The starting design was a 63-residue helical minibinder aimed at a bacterial asparaginase, and it had no well-defined placement on that target. All structures and binding effects described here were computed, and none was measured.

Target sequence: MNKDIHFILTGGTIDSVFDPSADAVIVNKASVISEFIENKILPHADFSYEVLTMKDSRDITDHIREEIIRSITKCEKKNIVITHGTYTMAETACYLDGKTPPDKTIILTGSMFPLKGFSDSDAPFNLGFAIASAMALPSGIYIAMNGTVFKAQEALKDLKKARFTFKK

Starting binder: SKRIAILKRAVARAQGGDVSKEVVKAVSQIIKEIEAGEVPEDEANDPEFQRKLNLAFRQIFAR

Folding the sequences together gives this model.
């Protein structure tokens, strides 16, 4: 089982805080993902982290998706975890499909609550689930959300239930 | 409670067009249901109350 993972960090709710003055979830200026994993989880694994951008998923463009592809292609590690906002995560997964090296295991994940400031956040669970999925799944592109693994083309965000589900 | 007030302000702001009409309707309905029911004495330990609040939060704020 390959324990080495490269994280590509793009923002989203997982990497945000609630700002009381704005009454809104605001993406962090600096990512908090690596400090959480390295300082709180203390993994028995070799993880590396690349902050590619810090954006709401609705601001993730195809140009940024091409940057993600370049980072994956240059990476020597087999296992990639991408943190991403939830609204366009499925669109990004579909965009990568067929455009990345075929030997990579690529997991997109995020959260519905920010990692920081919410004691009941889903973010720690989703990060742990994505890490385990990256180590266990065959090469391919997946979304790991809601305790479930979706192949890149299978997932959609159900806006009313605020969760990921399988397309029909 | 603080979370209900936050949600109400977010709905009022979103009716200006920064969130889909479908989401605004769904969150507004949840707020109505919460307010029509008796607010539990211990909100933090009422699972149904917390479930409704968390759903509304995810619908309006998750990005």
């Amino acid at each position: 089982m390959n324990k080495d993972i490269h994280f590509i960090l793009t923002g989203g709710t997982i990497d945000s805080v609630f700002d009381p003055s704005a009454d809104a979830v605001i993406v962090n200026k600096a990512s908090v993902i690596s400090e959480f994993i390295e300082n709180k989880i203390l993994p028995h694994a070799d993880f590396s982290y690349e902050v590619l951008t810090m954006k709401d998923s609705r601001d993730i463009t195809d140009h940024i998706r091409e940057e993600i592809i370049r980072s994956i292609t240059k990476c020597e590690k087999k296992n990639i975890v991408i943190t991403h906002g939830t609204y366009t995560m499925a669109e990004t997964a579909c965009y990568l499909d067929g455009k990345t090296p075929p030997d990579k295991t690529i997991i997109l994940t995020g959260s519905m609550f920010p990692l920081k400031g919410f004691s009941d956040s889903d973010a720690p669970f989703n990060l742990g689930f994505a890490i385990a999925s990256a180590m266990a799944l065959p090469s391919g592109i997946y979304i790991a959300m809601n305790g479930t693994v979706f192949k890149a083309q299978e997932a959609l965000k159900d806006l009313k239930k605020a969760r990921f589900t399988f397309k029909k | 409670s603080k979370r209900i007030a936050i949600l109400k302000r977010a709905v009022a702001r979103a009716q200006g067009g920064d969130v889909s009409k479908e989401v605004v309707k769904a969150v507004s309905q949840i707020i109505k249901e919460i307010e029509a029911g008796e607010v539990p004495e211990d909100e933090a330990n009422d699972p149904e109350f917390q479930r409704k609040l968390n759903l509304a939060f995810r619908q309006i704020f998750a990005r």

## Trial 1

R3I+F57G+R58W was predicted to be deleterious. It removed charges from the binder's first and fourth helices and put glycine, a poor helix former, in the fourth. Neither version docked convincingly, so contacts could not explain the decline.

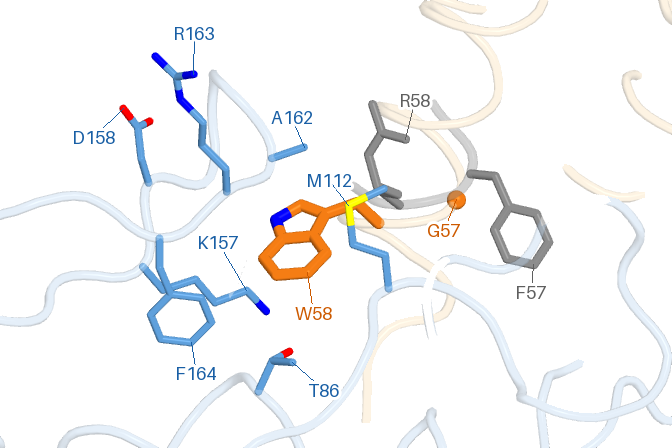
R58W and F57G near target Met112 and Ala162, with old side chains gray, new ones orange and target residues blue. Dashes in these pictures mark polar contacts in a single prediction; only those that persist from model to model count as bonds in the text.

## Trial 2

N54R was predicted to be neutral. A long, positive side chain replaced a short amide in the fourth helix, but the binder's placement stayed uncertain and the start remained the running best.

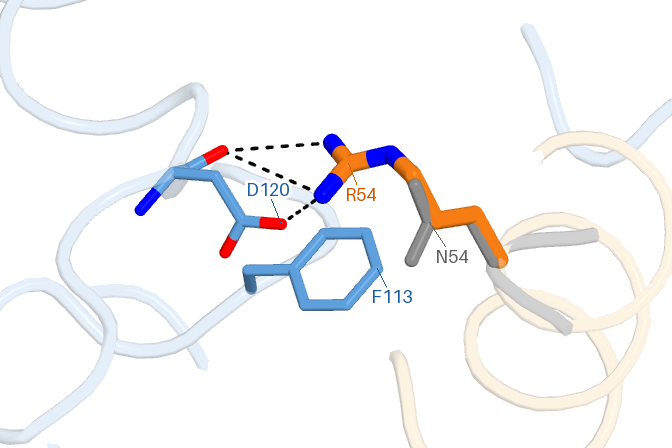
N54R with target Phe113 and Asp120.

## Trial 3

F57I+F61Y+R63N was expected to reduce affinity. It altered both phenylalanines of the fourth helix and shortened the binder's terminal residue. With no dependable pose, the cause was unclear.

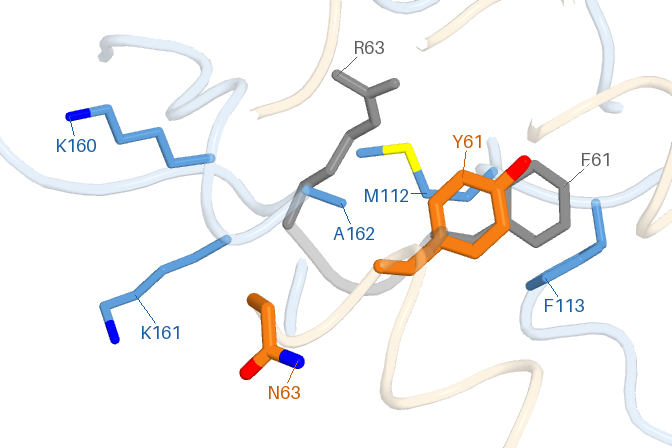
R63N and F61Y near target Met112, Phe113 and Lys160, with the old binder laid onto the new pose.

## Trial 4

R13K+E43L+Q59L was expected to give a weaker binder. Leucines replaced polar residues in the third and fourth helices, alongside a conservative swap in the first, and the binding site remained unresolved.

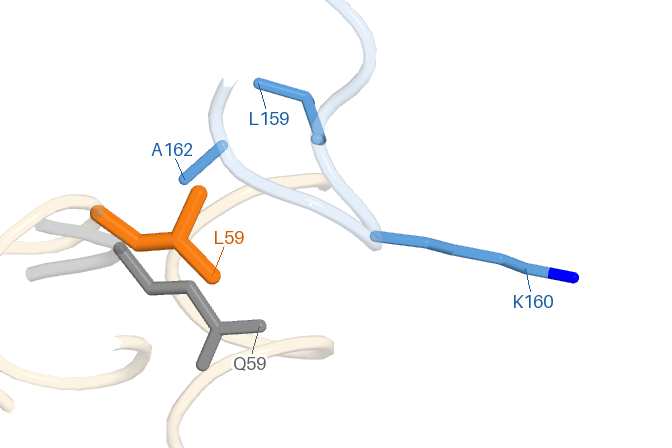
Q59L with target Leu159, Lys160 and Ala162.

## Trial 5

R13L+R58L+F61I was predicted to be damaging. Trading two arginines and an aromatic ring for aliphatic side chains produced no reliable pose, and so no contacts to interpret.

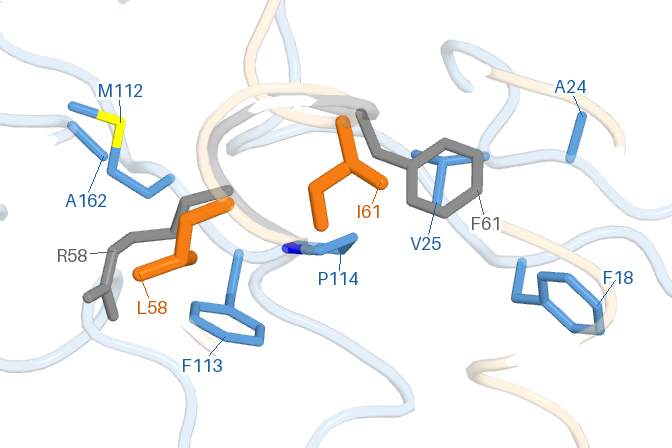
F61I and R58L with target Phe18, Val25, Met112 and Phe113.

## Trial 6

With K21S+K25R+N54R, the modelled interface improved greatly, and this became the running best. The binder now had a defined position. Its Arg54 lay against target Phe113 and hydrogen-bonded to Ser119 and the Asp120 backbone. In the second helix, Arg25 grazed target Asp23, while Ser21 made no consistent contact. Since N54R alone had been neutral, one or both of the other mutations apparently contributed.

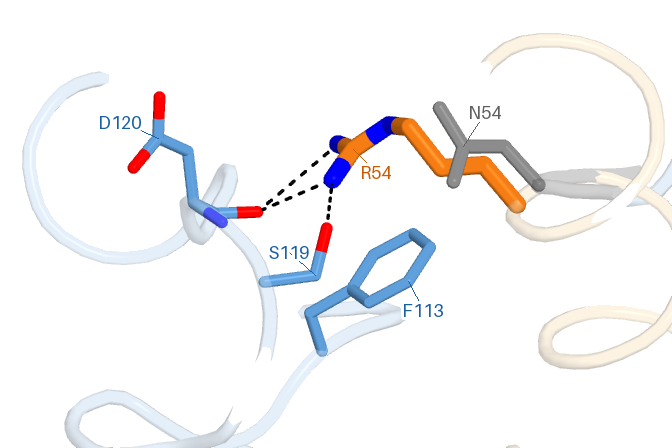
N54R with target Phe113, Ser119 and Asp120.

## Trial 7

K8R+E22D+Q59L was expected to reduce affinity sharply. Binder Lys8 and Glu22 had made no lasting contact, whereas Gln59 had hydrogen-bonded to the backbone of target Lys160. Leucine cannot make that bond, making it the likeliest reason the pose became uncertain.

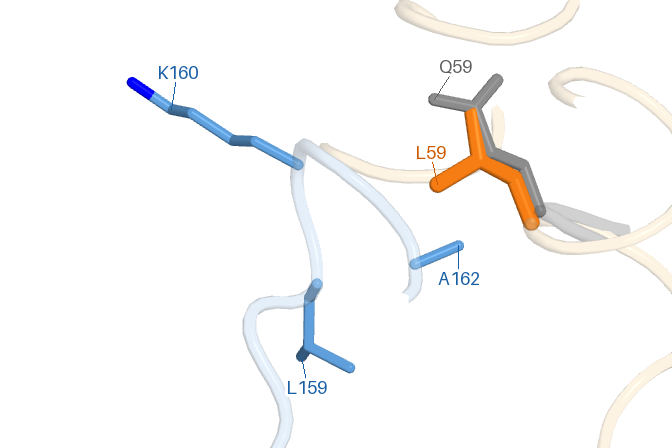
Q59L beside target Leu159, Lys160 and Ala162.

## Trial 8

Q59L alone was predicted to be strongly deleterious. This mutation was thus enough to unsettle the pose, suggesting that this particular design relied on the glutamine's bond to target Lys160.

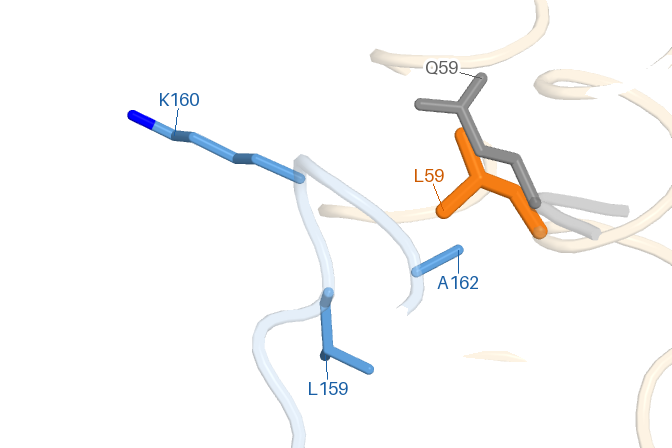
Q59L and target residues Leu159, Lys160 and Ala162.

## Trial 9

R54N was expected to give a much weaker binder. The reversion cost the defined pose, probably because asparagine is too short to lie along target Phe113 while reaching Ser119 and Asp120. Arginine here was insufficient in the starting design, yet the running best depended on it.

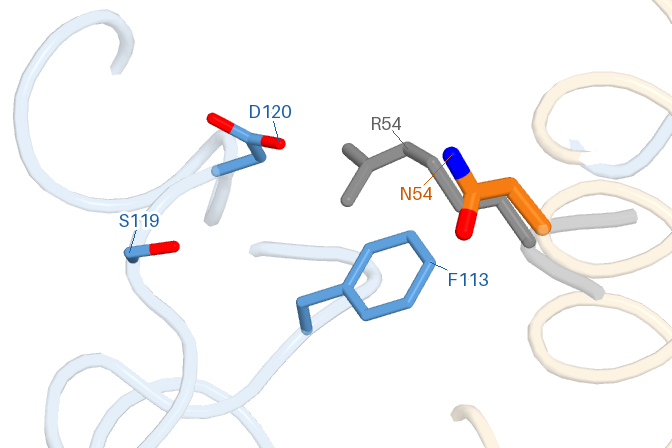
R54N with target Phe113, Ser119 and Asp120.

## Trial 10

With G16A+E33Q+Q50E, the modelled interface deteriorated severely. Of the original binder residues, only Gln50 had reached the target, brushing Ser119. A glutamate there might be repelled by nearby target Asp120, but such sparse contacts did not explain the loss of the pose.

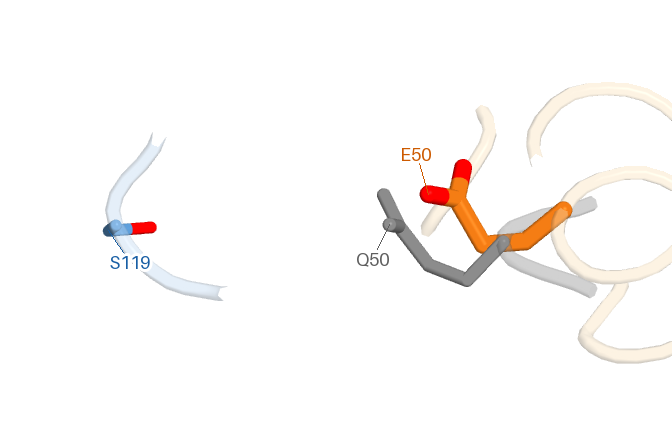
Q50E with target Ser119.

## Trial 11

A36D+L55F+Q59L was predicted to be highly damaging. Binder Ala36 had made no persistent contact, and Leu55 had only skimmed target Lys160 and Ala162. The pose dissolved, as with Q59L alone, so the other mutations could not be judged.

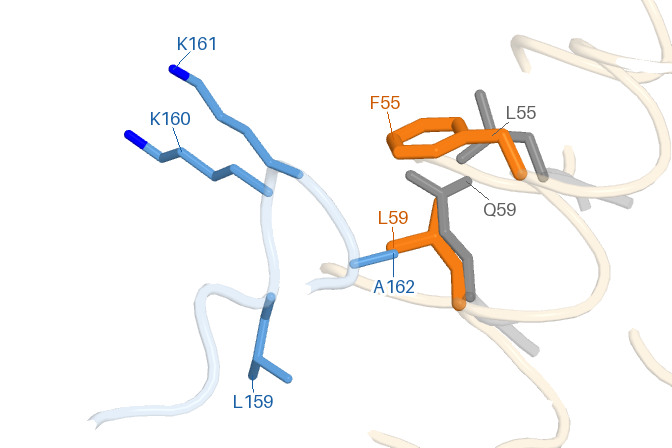
Q59L and L55F with target Leu159, Lys160, Lys161 and Ala162.

## Trial 12

K32Y+F57E+R63Y was expected to reduce affinity greatly, and the placement became unreliable. Binder Lys32 had contacted target Pro20 and formed a salt bridge with Asp23. Phe57 had nestled among target Phe18, Val25, Phe113, Pro114 and Phe118, while the backbone of Arg63 had bonded to target Thr13, Ser57, Thr86 and Tyr87. Putting a carboxylate into the hydrophobic site of Phe57 was plausibly the costliest change, though it was not tested alone.

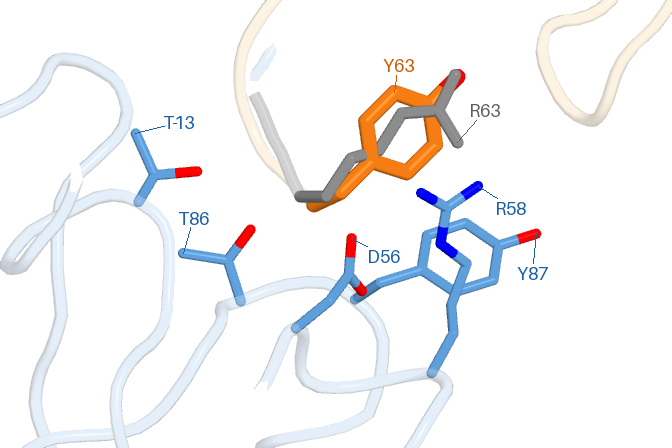
R63Y with target Thr13, Asp56, Arg58, Thr86 and Tyr87.

## Trial 13

V24R+I31F+F61I was predicted to be deleterious. Like the residues they replaced, binder Arg24 touched target Asp23, and Phe31 met Phe18 and Phe118. Ile61 kept target Phe18 and Ala24 but exchanged Val25 for Asp23. Elsewhere, binder Lys32 lost its hydrogen bond to Pro20 and its salt bridge, and Glu35 left Phe118, suggesting that the second helix had shifted.

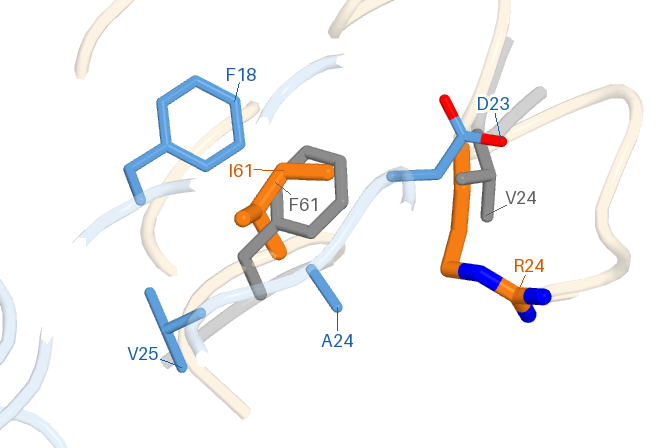
F61I and V24R with target Phe18, Asp23, Ala24 and Val25.

## Trial 14

A62K was predicted to be severely damaging. Near the binder's end, Ala62 had rested on target Met112, with its backbone bonded to Lys157. Lysine left no trustworthy pose, perhaps because it crowded this spot and brought positive charge toward a lysine-rich stretch of the target.

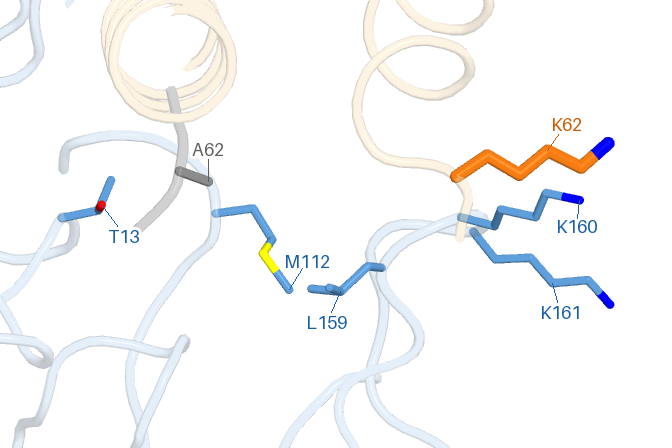
A62K near target Thr13, Met112, Lys160 and Lys161, with the variant laid onto the earlier design's pose.

## Trial 15

V24Y was expected to give a weaker binder. Valine had touched target Asp23, but tyrosine found no stable partner, and binder Ile31, Glu35 and Leu53 all lost contact with target Phe118. Together with the Arg24 variant, this hinted that bulk here disturbed the binder's seating.

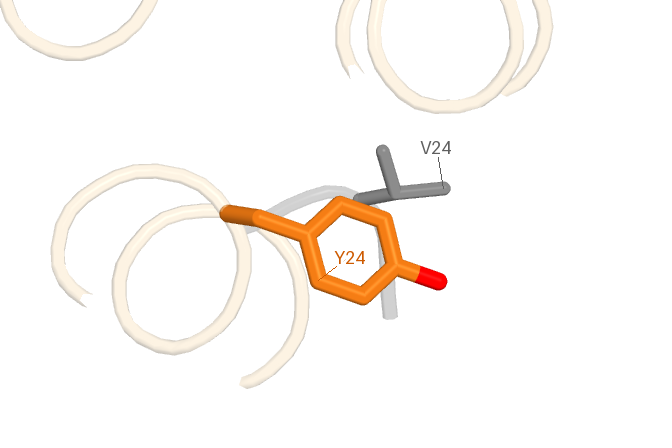
V24Y, with the old binder laid onto the new pose and no target residue close enough to draw.

## Trial 16

K2E+R54N+Q59L was expected to lower affinity steeply. Binder Lys2 had no regular partner, but the other mutations removed hydrogen bonds to target Ser119, Asp120 and Lys160. Each of those two had already undone the pose on its own.

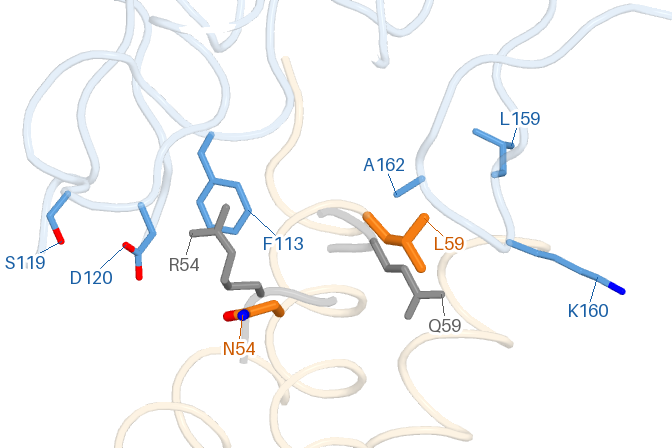
Q59L and R54N with target Phe113, Ser119, Asp120 and Lys160.

## Trial 17

I31Y+K32Y+F61Y was predicted to be beneficial and became the running best. Binder Tyr31 kept target Phe18 and exchanged Phe118 for Pro20. Tyr32 gave up the lysine's salt bridge but lay against target Pro20 and Ser21, bonding to the latter's backbone. Tyr61 held Phe18 and met Asp23 in place of Ala24 and Val25.

Elsewhere, binder Ser28 reached Pro20, Arg58 bonded to the Ala162 backbone, and Arg54 lost its Ser119 bond while settling against Asp120. Binder Glu35 and Leu53 left Phe118. Tyrosine's ring and hydroxyl may suit the mixed hydrophobic and polar surface around target Pro20, although no single mutation could be credited.

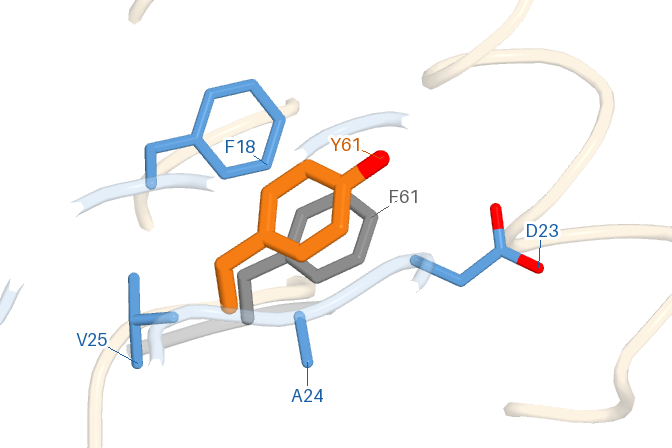
F61Y with target Phe18, Asp23, Ala24 and Val25.

## Trial 18

Q59L was now expected to enhance affinity, and it was carried forward. Binder Gln59 had been bonded to the backbones of target Leu159 and Lys160 and had touched Ala162. Leucine replaced those bonds with packing against Lys160, kept Ala162, and binder Arg58 gained contact with target Phe113.

The same mutation had been strongly deleterious before the tyrosines arrived. Possibly they steadied the binder enough to make the glutamine's bonds dispensable, letting hydrophobic contact pay off. A mutation's effect can reverse as the rest of a design changes.

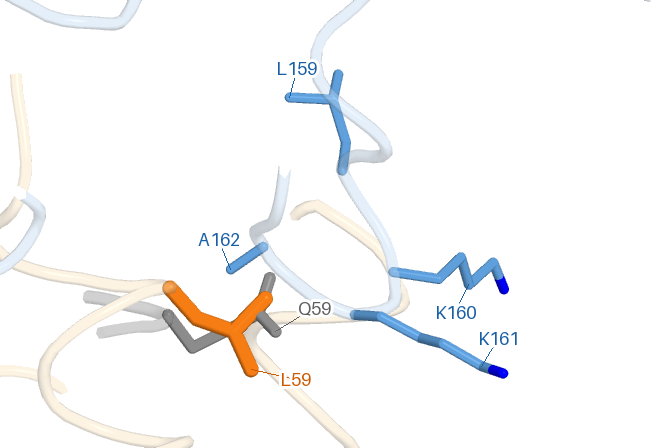
Q59L with target Leu159, Lys160, Lys161 and Ala162.

## Trial 19

Q15K+S28A+Y61F was predicted to be neutral, leaving the running best in place. Binder Lys15 still touched target Lys160, and Ala28 still touched Pro20 and Asp23, but the former hydrogen bonds to Lys160 and Asp23 were gone. Phe61 kept target Phe18, trading Asp23 and Ala24 for Val25, and binder Arg58 stopped packing against Ala162. Those hydrogen bonds seemed dispensable, unless the changes offset one another.

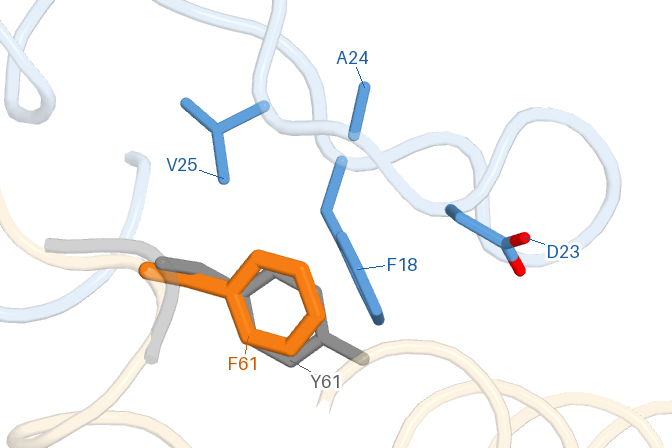
Y61F with target Phe18, Asp23, Ala24 and Val25.

## The overall best design

The best design came from trial 18 and carried K21S+K25R+I31Y+K32Y+N54R+Q59L+F61Y. It had a well-defined modelled interface and was expected to be a much stronger binder than the start.

Final binder: SKRIAILKRAVARAQGGDVSSEVVRAVSQIYYEIEAGEVPEDEANDPEFQRKLRLAFRLIYAR

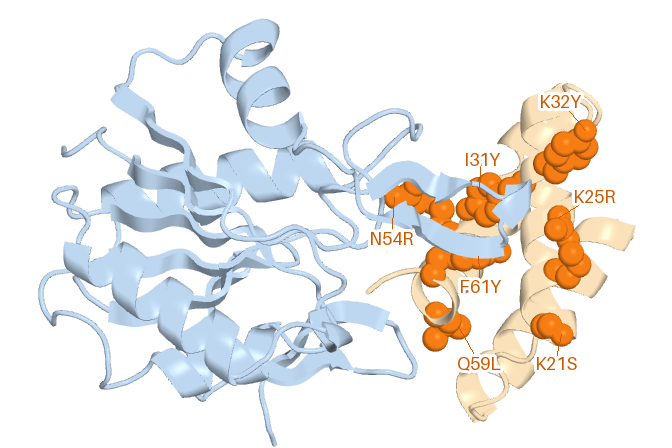
The final complex, with the target pale blue, the binder pale orange and side chains that differ from the start as orange spheres.

## What the target wants

The predictions favored an aromatic core, with binder Phe57 among target Phe18, Val25, Phe113, Pro114 and Phe118, and rings at binder positions 31 and 61 against Phe18. They favored arginine at 54, spanning target Phe113 and Asp120, and retained Arg58 against Met112, Phe113 and Ala162. At 59, leucine against target Lys160 and Ala162 was preferred once the tyrosines were present, and glutamine before that.

Around the edge, binder Val24, Arg25 and Ser28 met target Asp23, with the arginine forming a salt bridge. Small Ala62 fitted against target Met112, and terminal Arg63 paired with Asp56 while its backbone bonded to Thr13, Ser57 and Thr86.

The predictions argued against shortening binder position 54 to asparagine, placing lysine at 62 or adding bulk at 24. Every variant that replaced Phe57 also fared worse, though always alongside other mutations.